Designing a minibinder against a DUF61 family protein

The target is a DUF61 family protein from a Nitrososphaeraceae archaeon.

Target sequence: MPSDELQEIRRVFRGLQTLYQLHLPKINPALIDDLLIREQEEVEKHNNAPTSSPPFYMVEISTTKSADPEKMKNLIFKKTGLLPSVYENGTHYVANMRLTLELLKAISESEEGIVKVSGDYTGGIAGR

Starting binder: SPELTEEQQLLINQIRLAAAYVLKRPDLSPENRRLAEEIARRAEEAARNGGSMEDVDAVFDEAIQ

Co-folded model of the target and the binder:
Amino acid sequence: MPSDELQEIRRVFRGLQTLYQLHLPKINPALIDDLLIREQEEVEKHNNAPTSSPPFYMVEISTTKSADPEKMKNLIFKKTGLLPSVYENGTHYVANMRLTLELLKAISESEEGIVKVSGDYTGGIAGR
Amino acid sequence: SPELTEEQQLLINQIRLAAAYVLKRPDLSPENRRLAEEIARRAEEAARNGGSMEDVDAVFDEAIQ
Repeated sequence: MPSDELQEIRRVFRGLQTLYQLHLPKINPALIDDLLIREQEEVEKHNNAPTSSPPFYMVEISTTKSADPEKMKNLIFKKTGLLPSVYENGTHYVANMRLTLELLKAISESEEGIVKVSGDYTGGIAGR
Repeated sequence: SPELTEEQQLLINQIRLAAAYVLKRPDLSPENRRLAEEIARRAEEAARNGGSMEDVDAVFDEAIQ
């Protein structure tokens, strides 16, 4: 009977919202979904693991005013190799990076002052 | 046709992710693959037309009994 596999589809579907809300609450769900879909599409196209080179995203990080901008810049540089652009008097950071779910989680948990992480796929060469 | 809302797109994305997880199983028979693909298709259609979690759940519940 196929019911076990079909029940698993329902379980995974319901669990994604709960997982994001419970375990990744600072990360915009649309970013998580976009990343996972792109990883899945790469596996299907190449019959390989999703990346030897993760997809490239423009990531936006919002913080409270209590976050230290120099600490934030160093933290982002340590994780990505690139310095972010800093806006809104040290409460908004923009950095391009090759992104995985593990990196998103690590960034979101690295500083208590981080309140929101979002981003957009850049599509490689100038969004192509 | 009207553009999907952000919430409809999230539902569709999550249905596709859930279906992909199951469809990758190596022990999935051709019959069960076809059923899983059809249920995923119906669930996506429910997300587009009705647009709610309840509409999607109804498709899964009907299929699973």

All structures here are computed, and each effect on binding is a judgment of a predicted interface rather than a measurement.

1. What does A18G+V22A+K24L+A63T do to the starting binder? Result: Predicted binding is greatly reduced, and no reliable pose emerges. In the starting design, helix 1 sets Ala18 against target Ile9, Val12 and Phe13, and Val22 against Glu5, Glu8 and Ile9, while Lys24 hydrogen-bonds to target Gln40. Binder Ala63 only grazes the target. Lost packing may matter, but no single mutation can be blamed.

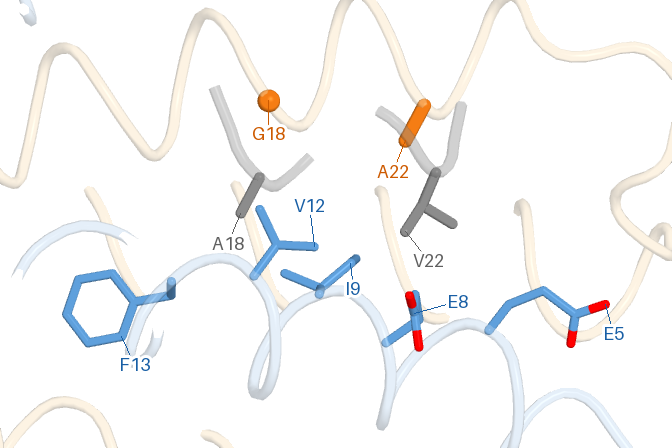
V22A and A18G, overlaid on the earlier pose near target Ile9, Val12 and Phe13, with old side chains gray, new ones orange and target residues blue. Here and below, any dashes link polar atoms that lie close in one sampled model; the text follows the consensus of the predictions, so the two can differ.

2. What about L17I, an isomer swap in helix 1? Result: Predicted binding is improved, making this the running best. Like leucine, isoleucine packs against target Leu16, Leu36 and Ile37, but the position adds contact with Asp33 and a backbone hydrogen bond with Gln40. Branching nearer the backbone may suit this largely hydrophobic patch.

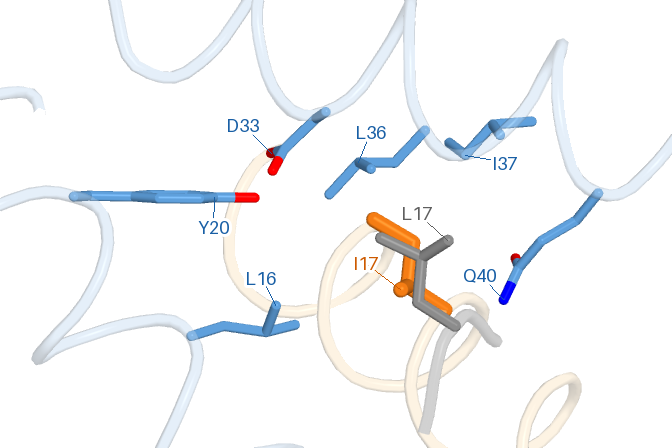
L17I among target Leu16, Asp33, Leu36, Ile37 and Gln40.

3. How does Q14D fare in the same helix? Result: Predicted binding is sharply reduced, with no dependable pose. Binder Gln14 lies against target Phe13, Leu16 and Tyr20. Aspartate is shorter and brings a negative charge near target Asp33, which may be costly in this design.

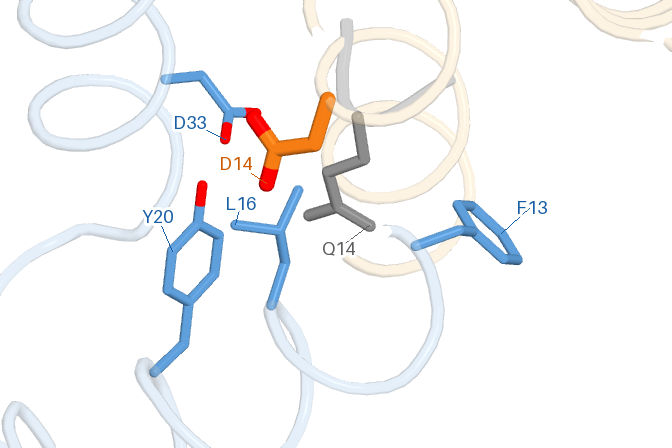
Q14D, overlaid on the earlier pose near target Phe13, Leu16, Tyr20 and Asp33.

4. And the neighboring mutation, I15T? Result: It reduces predicted binding. Binder Ile15 rests against target Phe13, whereas the smaller, more polar threonine hardly reaches it. The ring probably benefits from hydrophobic cover.

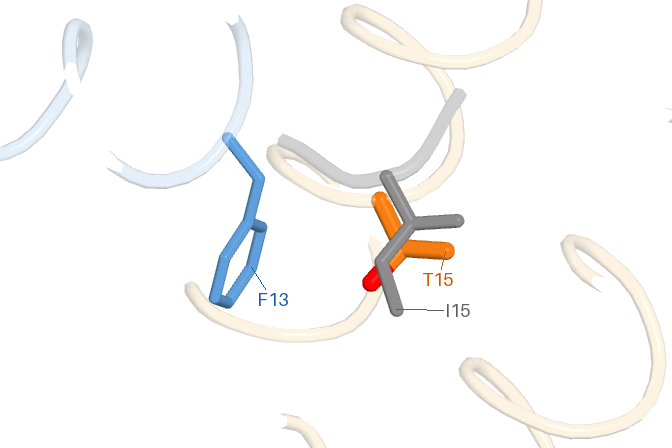
I15T beside target Phe13.

5. What happens with I64E, at the end of helix 3? Result: Predicted binding is heavily reduced, and the pose becomes uncertain. Binder Ile64 packs against target Arg10. Glutamate might seem a natural partner for arginine, but an arginine also has a hydrocarbon stem, and nonpolar contact may count for more here.

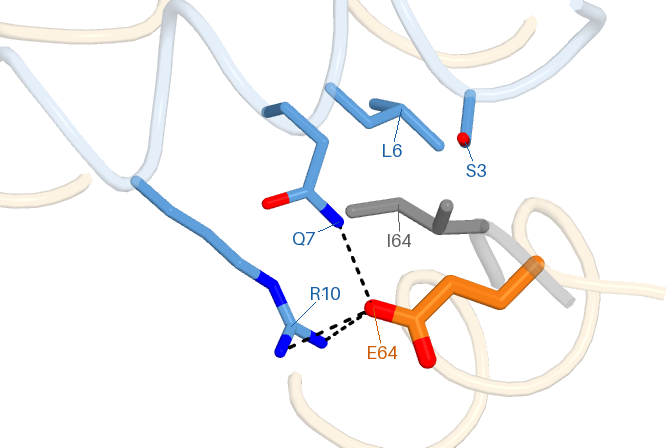
I64E near target Leu6, Gln7 and Arg10.

6. Where does L11F+A20N+R25H+L35V take the design? Result: Predicted binding is greatly reduced, without a trustworthy pose. Of the original binder residues, only Leu11 packs firmly, against target Phe13. Ala20 brushes target Gln40, Arg25 brushes target Glu5, and Leu35 has no steady partner. Crowding at position 11 is conceivable, but the effects cannot be separated.

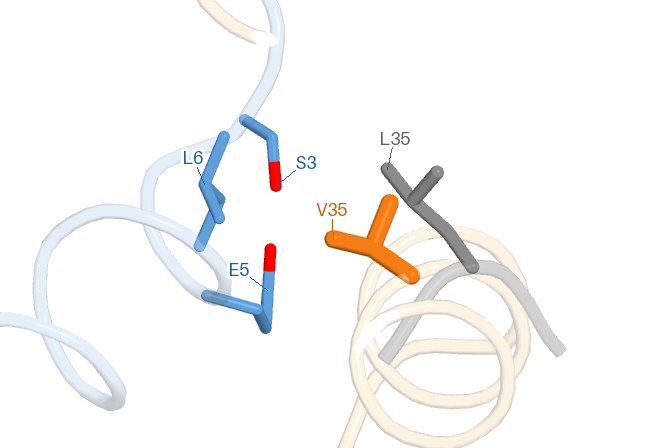
L35V, overlaid on the earlier pose near target Ser3, Glu5 and Leu6.

7. What does M53F do in helix 3? Result: It improves predicted binding and joins the running best. Methionine touches target Phe13 and Gln17; phenylalanine keeps both and adds Arg14. Binder Asp57 also gains a salt bridge with target Arg10. A broad, rigid ring may cover this aromatic and polar surface better than a flexible chain.

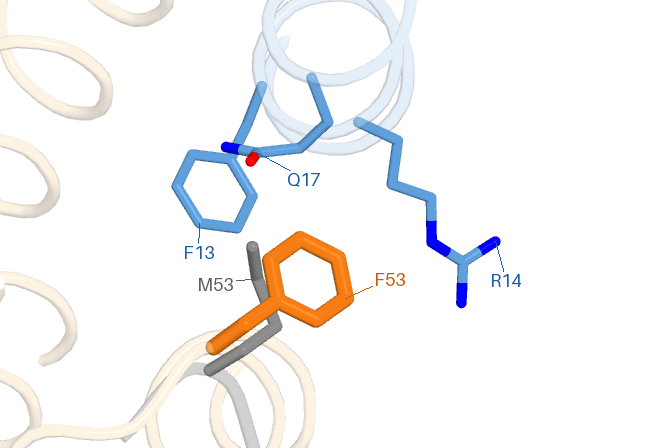
M53F beside target Phe13, Arg14 and Gln17.

8. How does Q14D behave with Phe53 in place? Result: Predicted binding is again greatly reduced, and no clear pose forms. Binder Gln14 now hydrogen-bonds to target Gln17 as well as packing against Phe13, Leu16 and Tyr20. In this setting, a shorter, charged residue may not sustain that arrangement.

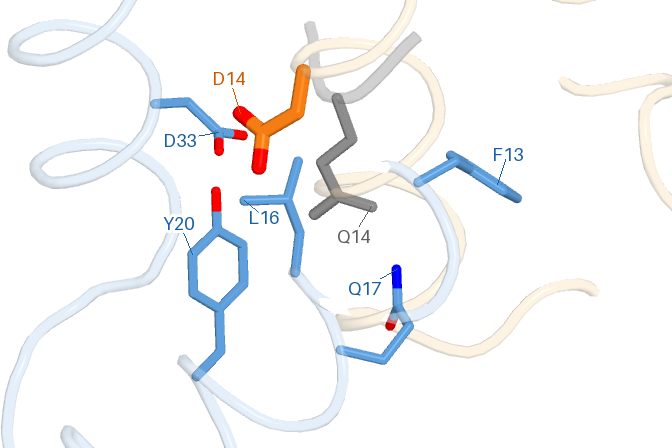
Q14D, overlaid on the earlier pose near target Phe13, Gln17, Tyr20 and Asp33.

9. What is the effect of F60Y, one added hydroxyl in helix 3? Result: The reduction in predicted binding is large, and the binder cannot be placed with confidence. Its Phe60 sits against target Ile9 and Arg10. The site may lack either room or a hydrogen-bond partner for the hydroxyl.

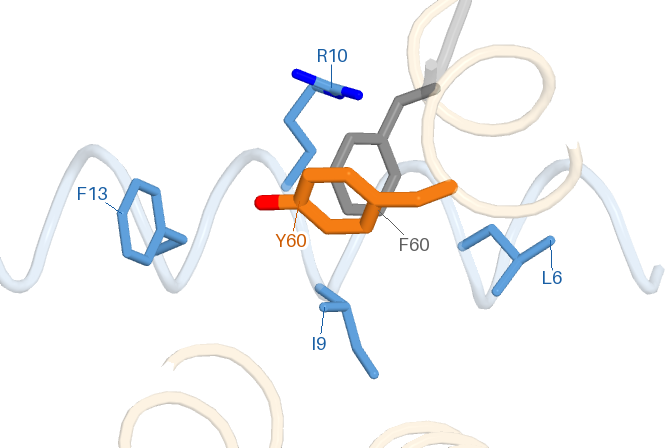
F60Y among target Leu6, Ile9, Arg10 and Phe13.

10. What comes of A18G+A20L+L28V+N32G? Result: Predicted binding is strongly reduced, leaving no reliable pose. Binder Ala18 loses the methyl group facing target Ile9, Val12 and Phe13, while Ala20, which only skims target Gln40, grows larger. Leu28 in the binder's loop and Asn32 in helix 2, both touching target Glu5, shrink. A18G has now appeared in two unfavorable sets, which suggests a role without proving one.

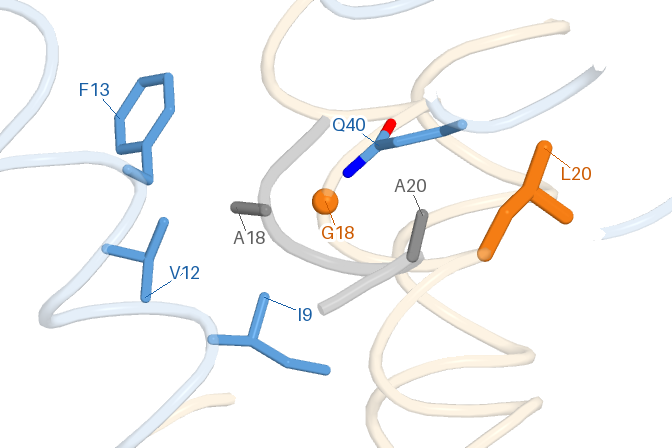
A18G and A20L, overlaid on the earlier pose near target Ile9, Val12, Phe13 and Gln40.

11. What does a positive charge do in helix 2, through L35R? Result: Predicted binding is essentially unchanged, so Leu35 stays. Arginine trades contact with target Pro2 for Leu6 and forms no salt bridge. Binder Phe60, Asp61 and Ile64 gain packing, while Asp57 loses a backbone hydrogen bond with target Arg10. These shifts may cancel out.

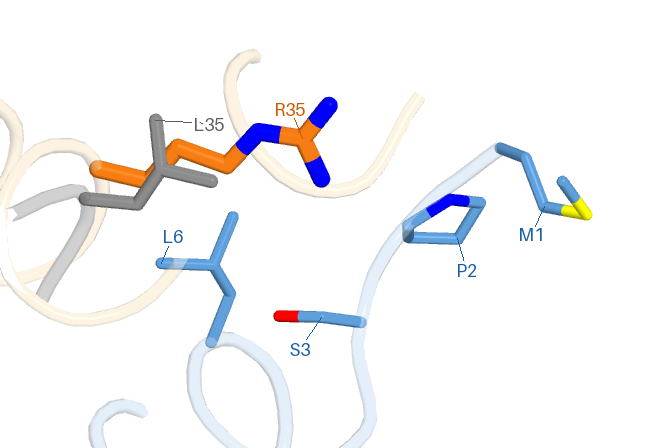
L35R near target Pro2, Ser3 and Leu6.

12. How about N32Y, in the same helix? Result: Predicted binding is reduced. Binder Asn32 both touches and hydrogen-bonds to target Glu5. Tyrosine packs against Glu5 and Pro2 but loses the hydrogen bond, and the extra surface apparently does not compensate.

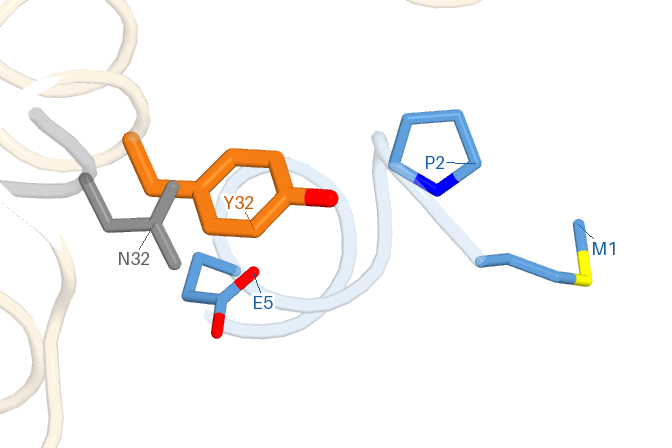
N32Y near target Met1, Pro2 and Glu5.

13. And N32V at that position? Result: Here predicted binding is greatly reduced, with no credible pose. Valine's side chain cannot hydrogen-bond to target Glu5, and it offers less surface than tyrosine. Together, the two trials suggest that a small polar residue suits this spot.

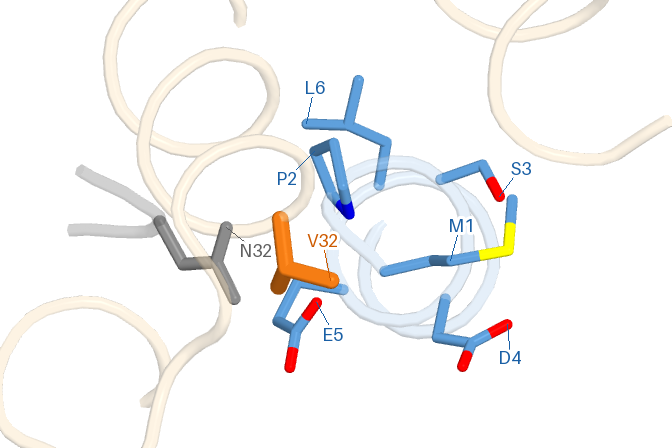
N32V, overlaid on the earlier pose near target Pro2, Glu5 and Leu6.

14. What does Q14D+Y21H+E44M+D61A do? Result: Predicted binding is improved, and all four mutations enter the running best. Binder Asp14 keeps glutamine's contacts and adds a hydrogen bond to target Tyr20, despite the like charge of nearby Asp33. Where Tyr21 only grazed the target, His21 packs against its Glu8 and Val12 and hydrogen-bonds to Glu8. Binder position 44 has no steady contact before or after, and Ala61 gives up a salt bridge with target Arg10. Binder Arg16 gains contact with target Ile37 and a salt bridge with Glu41. Since Q14D alone was twice unfavorable, its effect seems to depend on its companions, and no one mutation earns the credit.

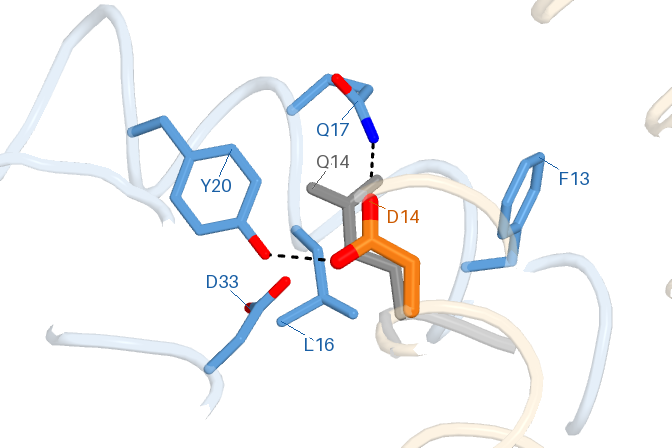
Q14D among target Phe13, Leu16, Gln17, Tyr20 and Asp33.

15. What does A20L do by itself in helix 1? Result: It leaves predicted binding about the same and is not kept. Binder Ala20 now packs against target Gln40, and leucine simply does likewise. The added bulk finds no new partner.

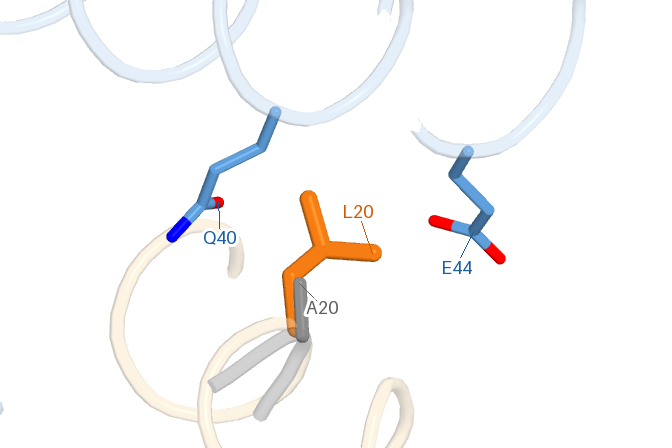
A20L near target Gln40 and Glu44.

16. How does L11V+N13G+R25F+N32D fare? Result: Predicted binding is greatly reduced, and the pose is unresolved. Binder Leu11 shrinks beside target Phe13, and Asn13 loses the side chain that meets target Asp33 and Ile37. Replacing binder Arg25 removes its current salt bridge with target Glu5, while Asp32 puts a like charge where asparagine hydrogen-bonded to that glutamate. Any of these could contribute.

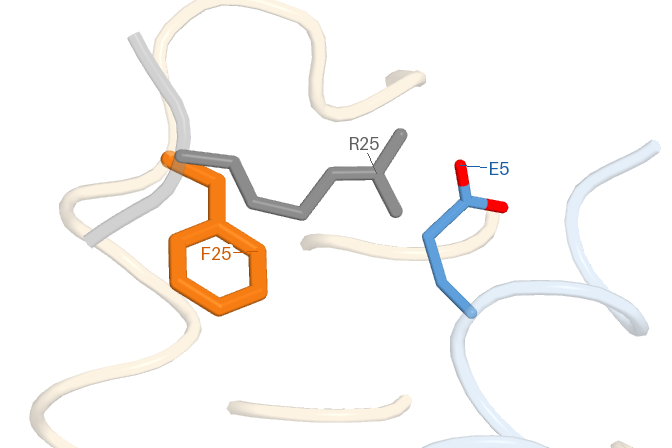
R25F, overlaid on the earlier pose beside target Glu5.

17. What happens when A20G removes a side chain from helix 1? Result: Predicted binding is improved, and Gly20 is carried forward. Alanine presses against target Gln40, whereas glycine scarcely meets it. The contacts do not explain the gain, especially as leucine was tolerated here.

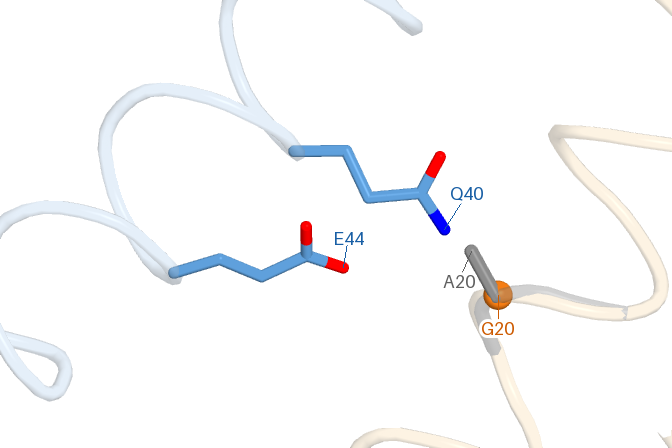
A20G near target Gln40 and Glu44.

18. What does R25W bring to the binder's loop? Result: Predicted binding is effectively unchanged, and Arg25 remains. Arginine now only brushes target Glu5 and Glu8, while tryptophan lies against both and reaches Asp4. A large ring may gain little from covering such an acidic surface.

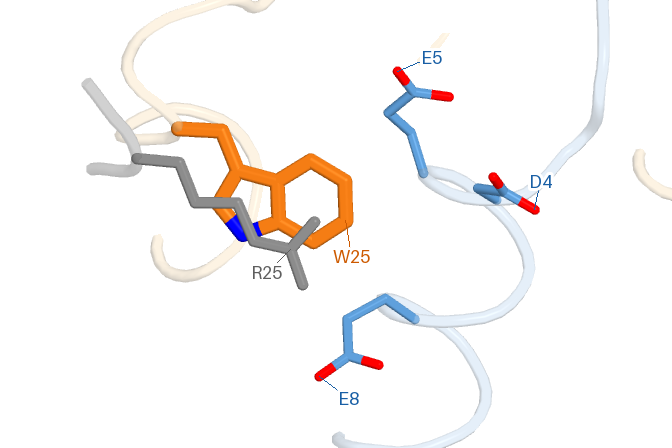
R25W beside target Asp4, Glu5 and Glu8.

19. What about F60I in helix 3? Result: It greatly reduces predicted binding. Binder Phe60 spans target Ile9, Arg10 and Phe13, but isoleucine keeps only Phe13. Binder Arg16 also loses its salt bridge with target Glu41. With tyrosine unfavorable too, this site appears to need both phenylalanine's reach and its nonpolar tip.

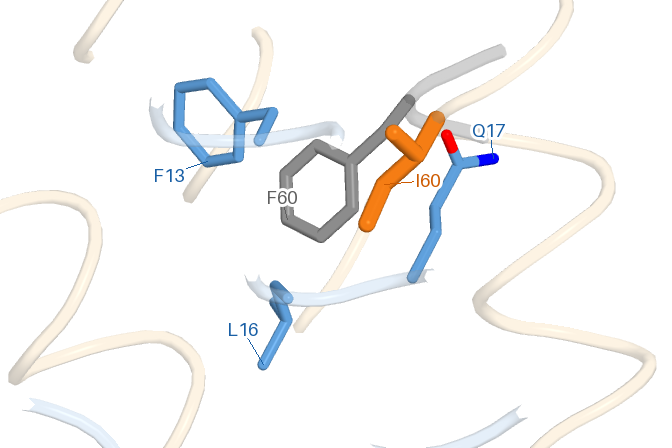
F60I near target Phe13, Leu16 and Gln17, with the old binder overlaid on the new pose.

The best design overall is the one from trial 17, carrying Q14D+L17I+A20G+Y21H+E44M+M53F+D61A. Its predicted binding is greatly improved over the start, and its interface is modelled with confidence.

Final binder: SPELTEEQQLLINDIRIAAGHVLKRPDLSPENRRLAEEIARRAMEAARNGGSFEDVDAVFAEAIQ

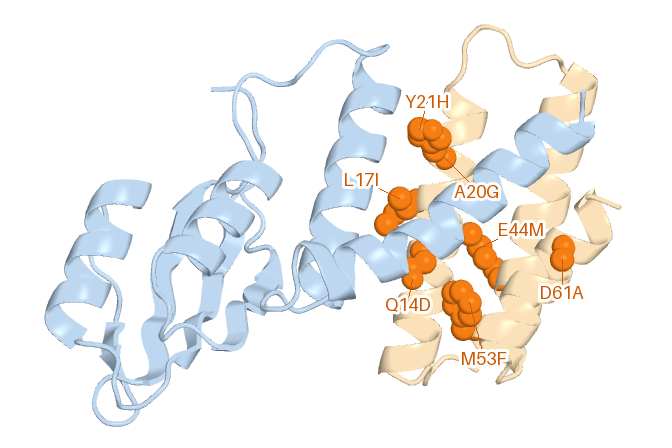
The final complex, with the target pale blue, the binder pale orange and side chains that differ from the start as orange spheres.

So what does this target want? The predictions favor hydrophobic cover from binder helices 1 and 3 over target Phe13 and its neighbors. Single mutations support isoleucine at binder positions 15, 17 and 64 and phenylalanine at 53 and 60. Binder Leu11, Ala18, Val22 and Val56 also line this surface, though none was tested alone.

Around that core, the modelled interface uses well-placed polar groups: binder Arg16 with target Glu41, His21 with target Glu8, and Asp57 with target Arg10 and Arg14. Asparagine is favored at binder position 32, although in the final model it only touches target Pro2. Glycine is favored at 20, and Asp14 only as part of its set of four mutations.

The predictions argue against a smaller polar residue at binder position 15, glutamate at 64, tyrosine or isoleucine at 60, and tyrosine or valine at 32. Larger side chains at 20, 25 and 35 bring no predicted gain.